Biochemist: The target is a YugN-like family protein from Paenibacillus: MIFENTGLDGIKSDLAYLDESAEKVGFVRWQWEYYRATYDYKIEDNNSEYFLRINTRALEGKLERPDTVLAIEAVYMGRATFPHGLEYESPIPSQVLSQANQKLNELKKLLEA

The starting antibody Fv, numbered sequentially along each chain, is: VH: EVQLQQSGPELVKPGASVKMSCKASGYTFTSDYMHWVKQKPGQGLEWIGYILSGEGLIKYNEKFKGKATLTSDKSSSTAYMELSSLTSEDSAVYYCAREGEVIYWGQGTLVTVSA VL: DIVMTQSPATLSVTPGDRVSLSCRASQSITNSLHWYRQKSHESPRLLIKYVDTLVSGIPSRFSGSGSGSDFTLSINSVEPEDVGVYYCQNFNLASSTFGSGTKLEIK

Where is the site?

Structural biologist: It spans target strands bearing K12, R36, R53, R57, E73 and Y76, and loops bearing I2, E4, D9, Y35, L59 and Y88. All structures and binding changes here are computed, not measured. The starting design has no reliable pose.

Biochemist: What does heavy-chain L57N do?

Structural biologist: It is predicted to be deleterious. This makes a greasy CDR-H2 position polar, but neither version docks convincingly, so contacts cannot explain it.

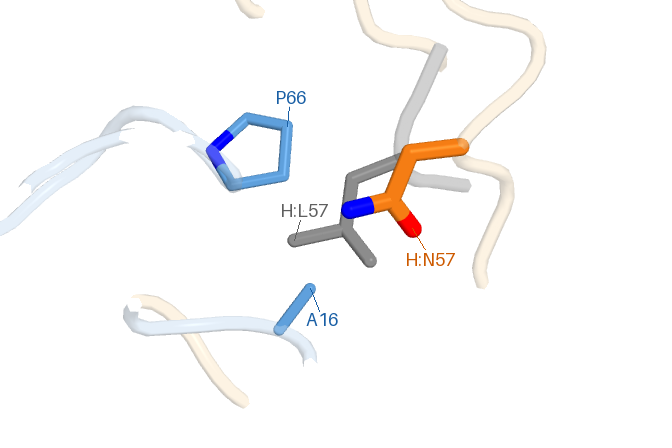
Heavy-chain L57N, overlaid on the mutant's pose near target A16 and P66, with the old side chain gray, the new orange and the target blue. In every panel, a dashed line is a polar contact in that particular model; some don't hold up in repeat predictions, and the text doesn't count them.

Biochemist: And heavy-chain D32V?

Structural biologist: The modelled interface deteriorates. CDR-H1 loses a charge, again without a dependable pose to interpret.

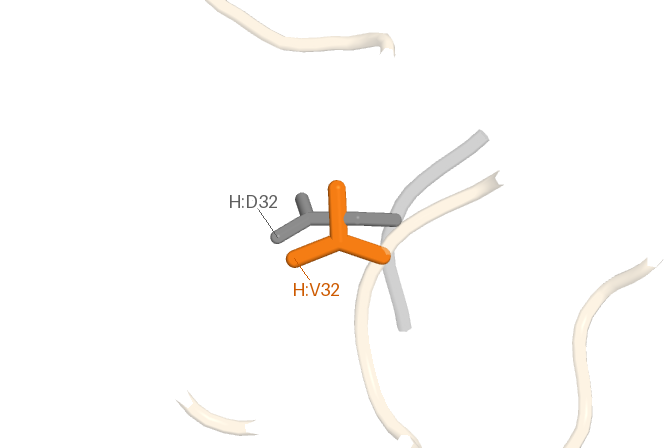
Heavy-chain D32V, with no target residue close enough to draw.

Biochemist: Light-chain A94P?

Structural biologist: That is predicted to be beneficial. A credible pose appears, with this CDR-L3 proline against target E4, perhaps because its ring restrains the loop. This becomes the best design so far.

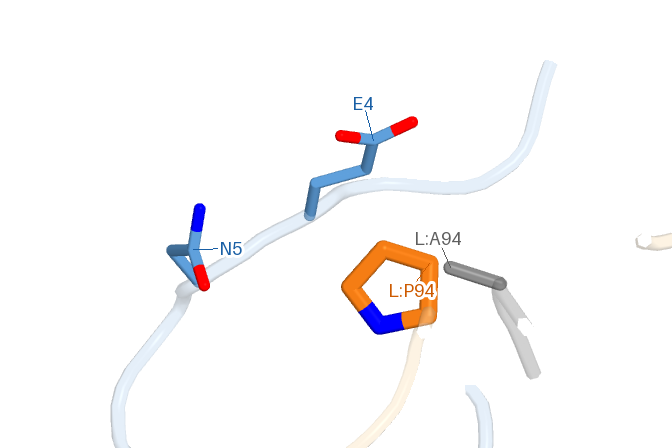
Light-chain A94P beside target E4 and N5.

Biochemist: What about heavy-chain Y33L?

Structural biologist: The modelled interface deteriorates sharply. The CDR-H1 tyrosine lies against target E73 and A74 and hydrogen-bonds to the A74 backbone. Leucine has neither ring nor hydroxyl, and the pose becomes uncertain.

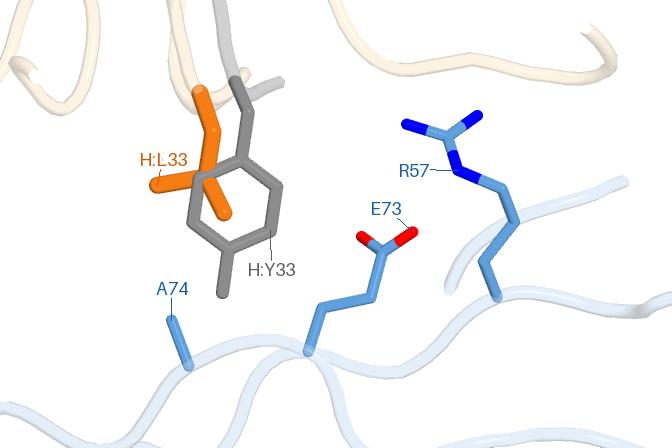
Heavy-chain Y33L near target R57, E73 and A74.

Biochemist: Heavy-chain F29S+E99Q with light-chain S95M?

Structural biologist: This mutant is predicted to be strongly deleterious, and has no settled pose. Heavy-chain E99, in CDR-H3, forms a salt bridge with target R57, though it also sits near the acidic E73. Neutral glutamine cannot keep that bridge. The other two positions have no stable target contact, but could still contribute.

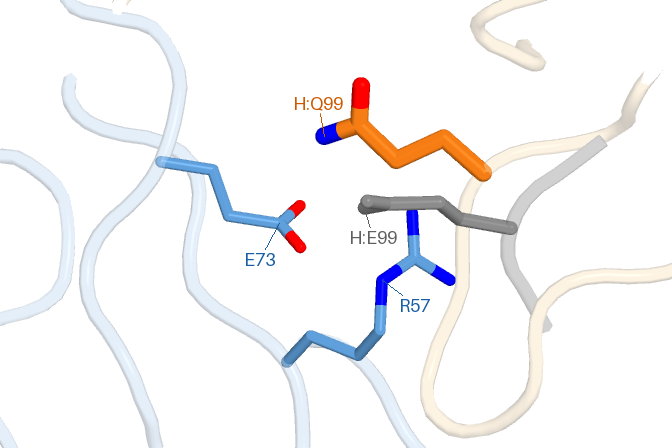
Heavy-chain E99Q, overlaid on the earlier pose near target R57 and E73.

Biochemist: And heavy-chain F29S+G54S+E99Q?

Structural biologist: Again the modelled interface deteriorates greatly, leaving no clear pose. Heavy-chain G54 has no lasting target contact. The lost charge at 99 is a plausible common cause, although both mutants also share F29S.

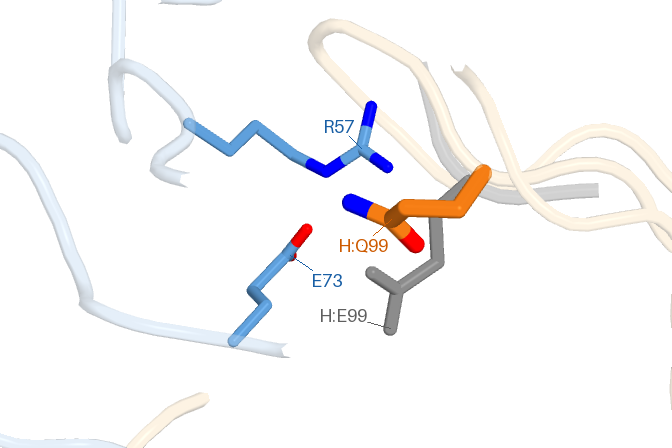
Heavy-chain E99Q in this combination, overlaid near target R57 and E73.

Biochemist: Heavy-chain Y50D+R98T+E101F?

Structural biologist: It is predicted to be highly deleterious, with docking now uncertain. Heavy-chain E101 hydrogen-bonds to target Y34 and rests on Y35, and phenylalanine cannot make that bond. Heavy-chain Y50 only grazes target I2, and R98 has no steady contact, though either might support the loops.

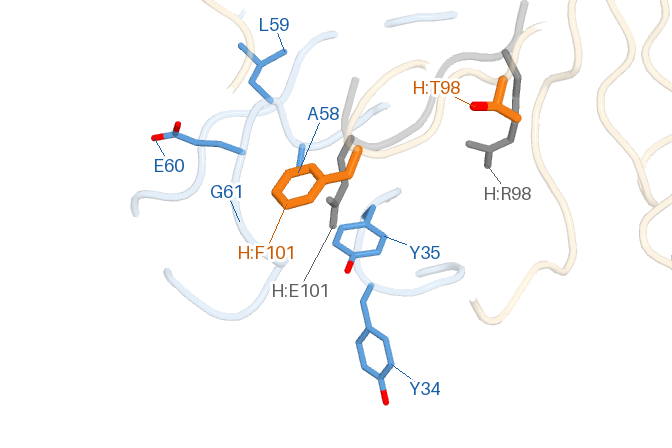
Heavy-chain E101F and R98T near target Y34, Y35 and L59.

Biochemist: How about heavy-chain F29S+M34T with light-chain N92S?

Structural biologist: The modelled interface improves, so all three carry forward. Heavy-chain S29 hydrogen-bonds to target E33, which phenylalanine could not do. Heavy-chain T34 stays off the target, and light-chain 92 still just brushes D9. Elsewhere, light-chain N31 engages target G10 and K12, while heavy-chain D32 loses a salt bridge to R57. No mutation gets sole credit, but F29S is tolerated here, which casts more suspicion on E99Q.

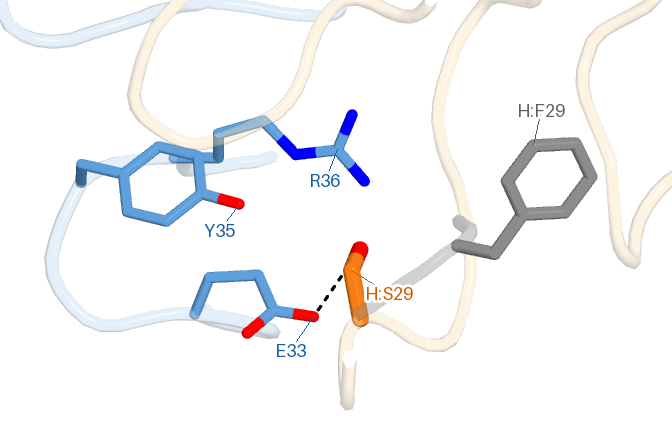
Heavy-chain F29S near target E33, Y35 and R36.

Biochemist: Heavy-chain Y33F?

Structural biologist: Predicted to be severely deleterious. The ring still meets target A74, but the hydrogen bonds to N55 and the A74 backbone vanish, and light-chain contacts rearrange. Together with the leucine result, this suggests the hydroxyl is crucial.

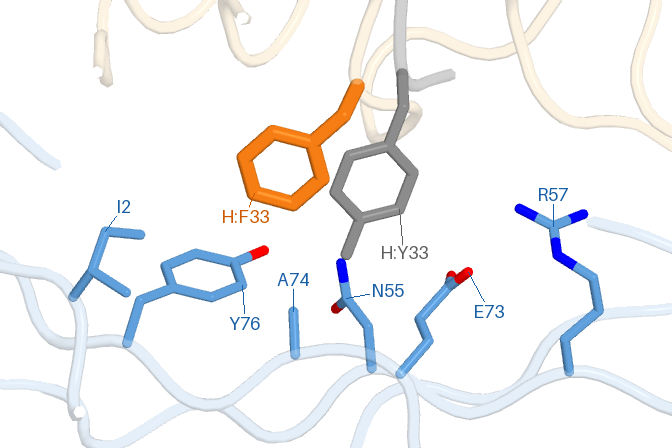
Heavy-chain Y33F near target N55, E73 and A74.

Biochemist: What does heavy-chain L57N do in the best design so far?

Structural biologist: The modelled interface deteriorates markedly, and no firm pose remains. The leucine nestles against target I2, Y76 and Y88, a hydrophobic patch that probably suits a polar amide poorly.

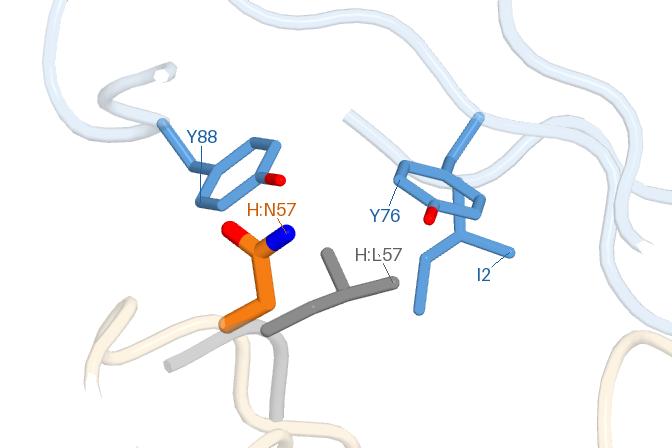
Heavy-chain L57N, overlaid on the earlier pose near target I2, Y76 and Y88.

Biochemist: And heavy-chain L57I+K59M?

Structural biologist: That pair is predicted to be very deleterious, also without a trustworthy pose. Isoleucine stays hydrophobic but branches closer to the backbone, so it may fit the patch badly. Heavy-chain K59 lies against target I2 and pairs with E4, and methionine lacks the charge. Either change could be responsible.

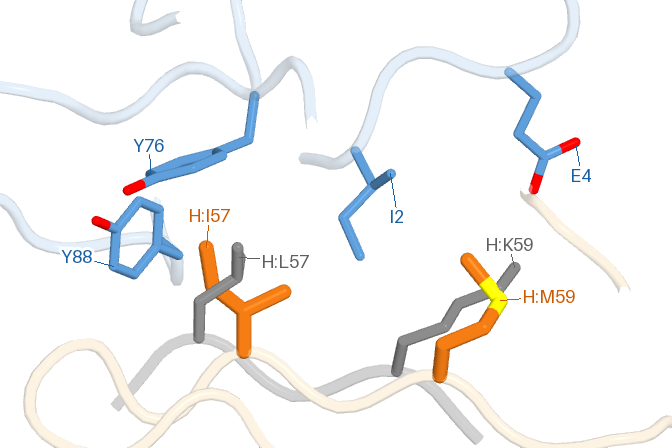
Heavy-chain L57I and K59M near target I2, E4, Y76 and Y88.

Biochemist: Heavy-chain D32N with light-chain Y50I?

Structural biologist: The modelled interface deteriorates badly, and the pose is no longer secure. Asparagine gives up the salt bridge from D32 to target R36. In CDR-L2, Y50 covers target L59 and A71 while its backbone bonds to K12, and isoleucine may not reproduce that broad, flat fit.

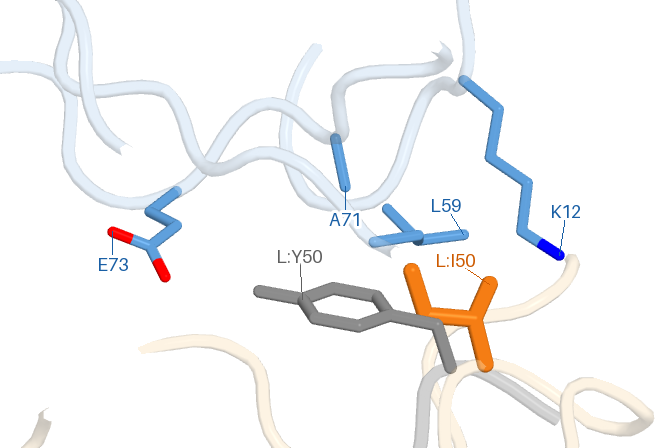
Light-chain Y50I, overlaid on the earlier pose near target K12, L59 and A71.

Biochemist: Heavy-chain E55N+E101Q with light-chain S32N?

Structural biologist: The combination is predicted to be strongly deleterious, with no convincing pose. Heavy-chain E55 pairs with target R53 and hydrogen-bonds to Y76 and Y88, a network that a shorter, uncharged asparagine probably cannot hold. However, heavy-chain E101 touches target Y35 and light-chain S32 bonds to the G10 backbone, so the causes are entangled.

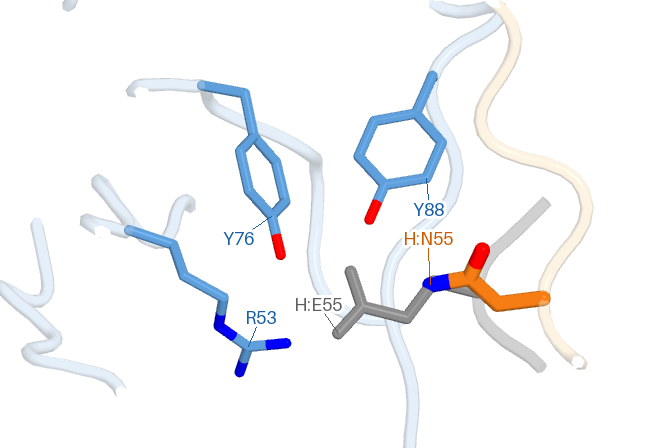
Heavy-chain E55N, overlaid on the earlier pose near target R53, Y76 and Y88.

Biochemist: Light-chain F91Y+P94A?

Structural biologist: The modelled interface improves, making this the best design so far. The restored alanine still touches target E4, so proline is dispensable in this setting. Neither residue at 91 steadily contacts the target. Light-chain S92 gains a hydrogen bond to target D9, and heavy-chain D32 regains its bridge to R57, suggesting an indirect effect.

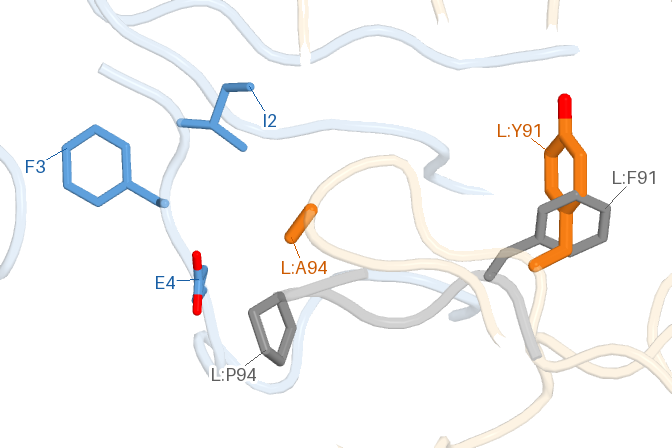
Light-chain P94A and F91Y, overlaid on the mutant's pose near target I2, F3 and E4.

Biochemist: Heavy-chain V102T with light-chain V51A?

Structural biologist: Both are kept, as the pair is predicted to be beneficial. Neither position holds a target contact before or after, so the contacts leave the gain unexplained.

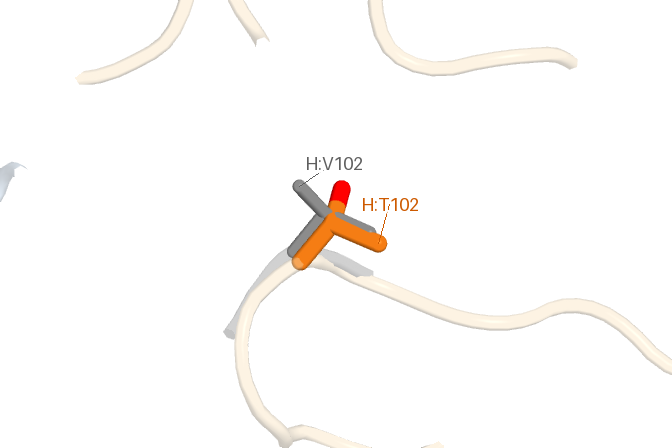
Heavy-chain V102T, with no target residue close enough to draw.

Biochemist: Heavy-chain E99D with light-chain T53Y+L93H?

Structural biologist: The modelled interface improves, and these are retained. The shorter heavy-chain D99 bridges target R36 as well as R57, though it remains near E73, and heavy-chain D32 lets go of R57. Light-chain Y53 keeps the contact with target E60, adds a hydrogen bond to it and reaches L59. Light-chain H93 preserves leucine's packing on target E73 and A74 while hydrogen-bonding to D9. All three plausibly help, but none is isolated.

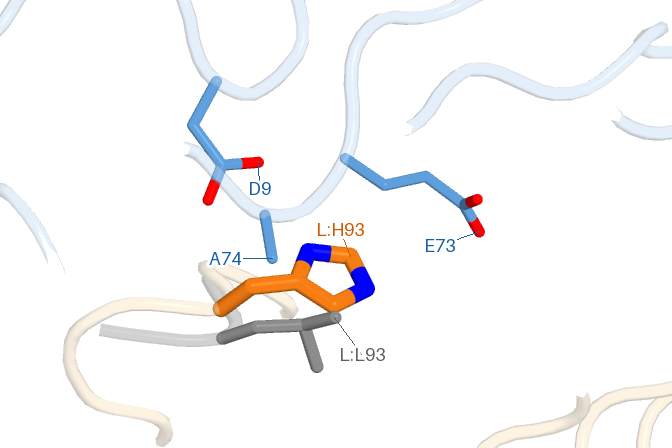
Light-chain L93H near target D9, E73 and A74.

Biochemist: Which design is best overall?

Structural biologist: That last one, with a confident modelled interface far better than the start's. It carries heavy-chain F29S+M34T+E99D+V102T and light-chain V51A+T53Y+F91Y+N92S+L93H: VH: EVQLQQSGPELVKPGASVKMSCKASGYTSTSDYTHWVKQKPGQGLEWIGYILSGEGLIKYNEKFKGKATLTSDKSSSTAYMELSSLTSEDSAVYYCARDGETIYWGQGTLVTVSA VL: DIVMTQSPATLSVTPGDRVSLSCRASQSITNSLHWYRQKSHESPRLLIKYADYLVSGIPSRFSGSGSGSDFTLSINSVEPEDVGVYYCQNYSHASSTFGSGTKLEIK

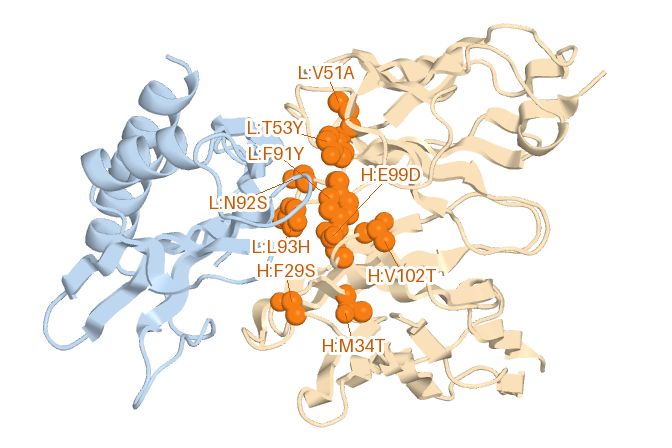
The final complex, target pale blue and binder pale orange, with side chains that differ from the start as orange spheres.

Biochemist: So what does this target want from a binder?

Structural biologist: The clearest predicted preferences, from single mutations, are on the heavy chain: tyrosine at 33, bonding to target N55 and A74, and leucine at 57, against I2, Y76 and Y88.

With less certainty, the predictions favor heavy-chain acids at 32, 55 and 99 facing target R36, R53 and R57, glutamate at 101 beside Y34 and Y35, lysine at 59 opposite E4, and serine at 29 near E33. On the light chain, they favor tyrosines at 50 and 53 around target L59, and hydrogen-bonding residues at 31, 32, 92 and 93 along D9 and G10.

They argue against removing the hydroxyl at heavy-chain 33, putting a polar amide on the hydrophobic patch, or neutralizing the paired charges. Even conservative substitutions can carry a large predicted cost here.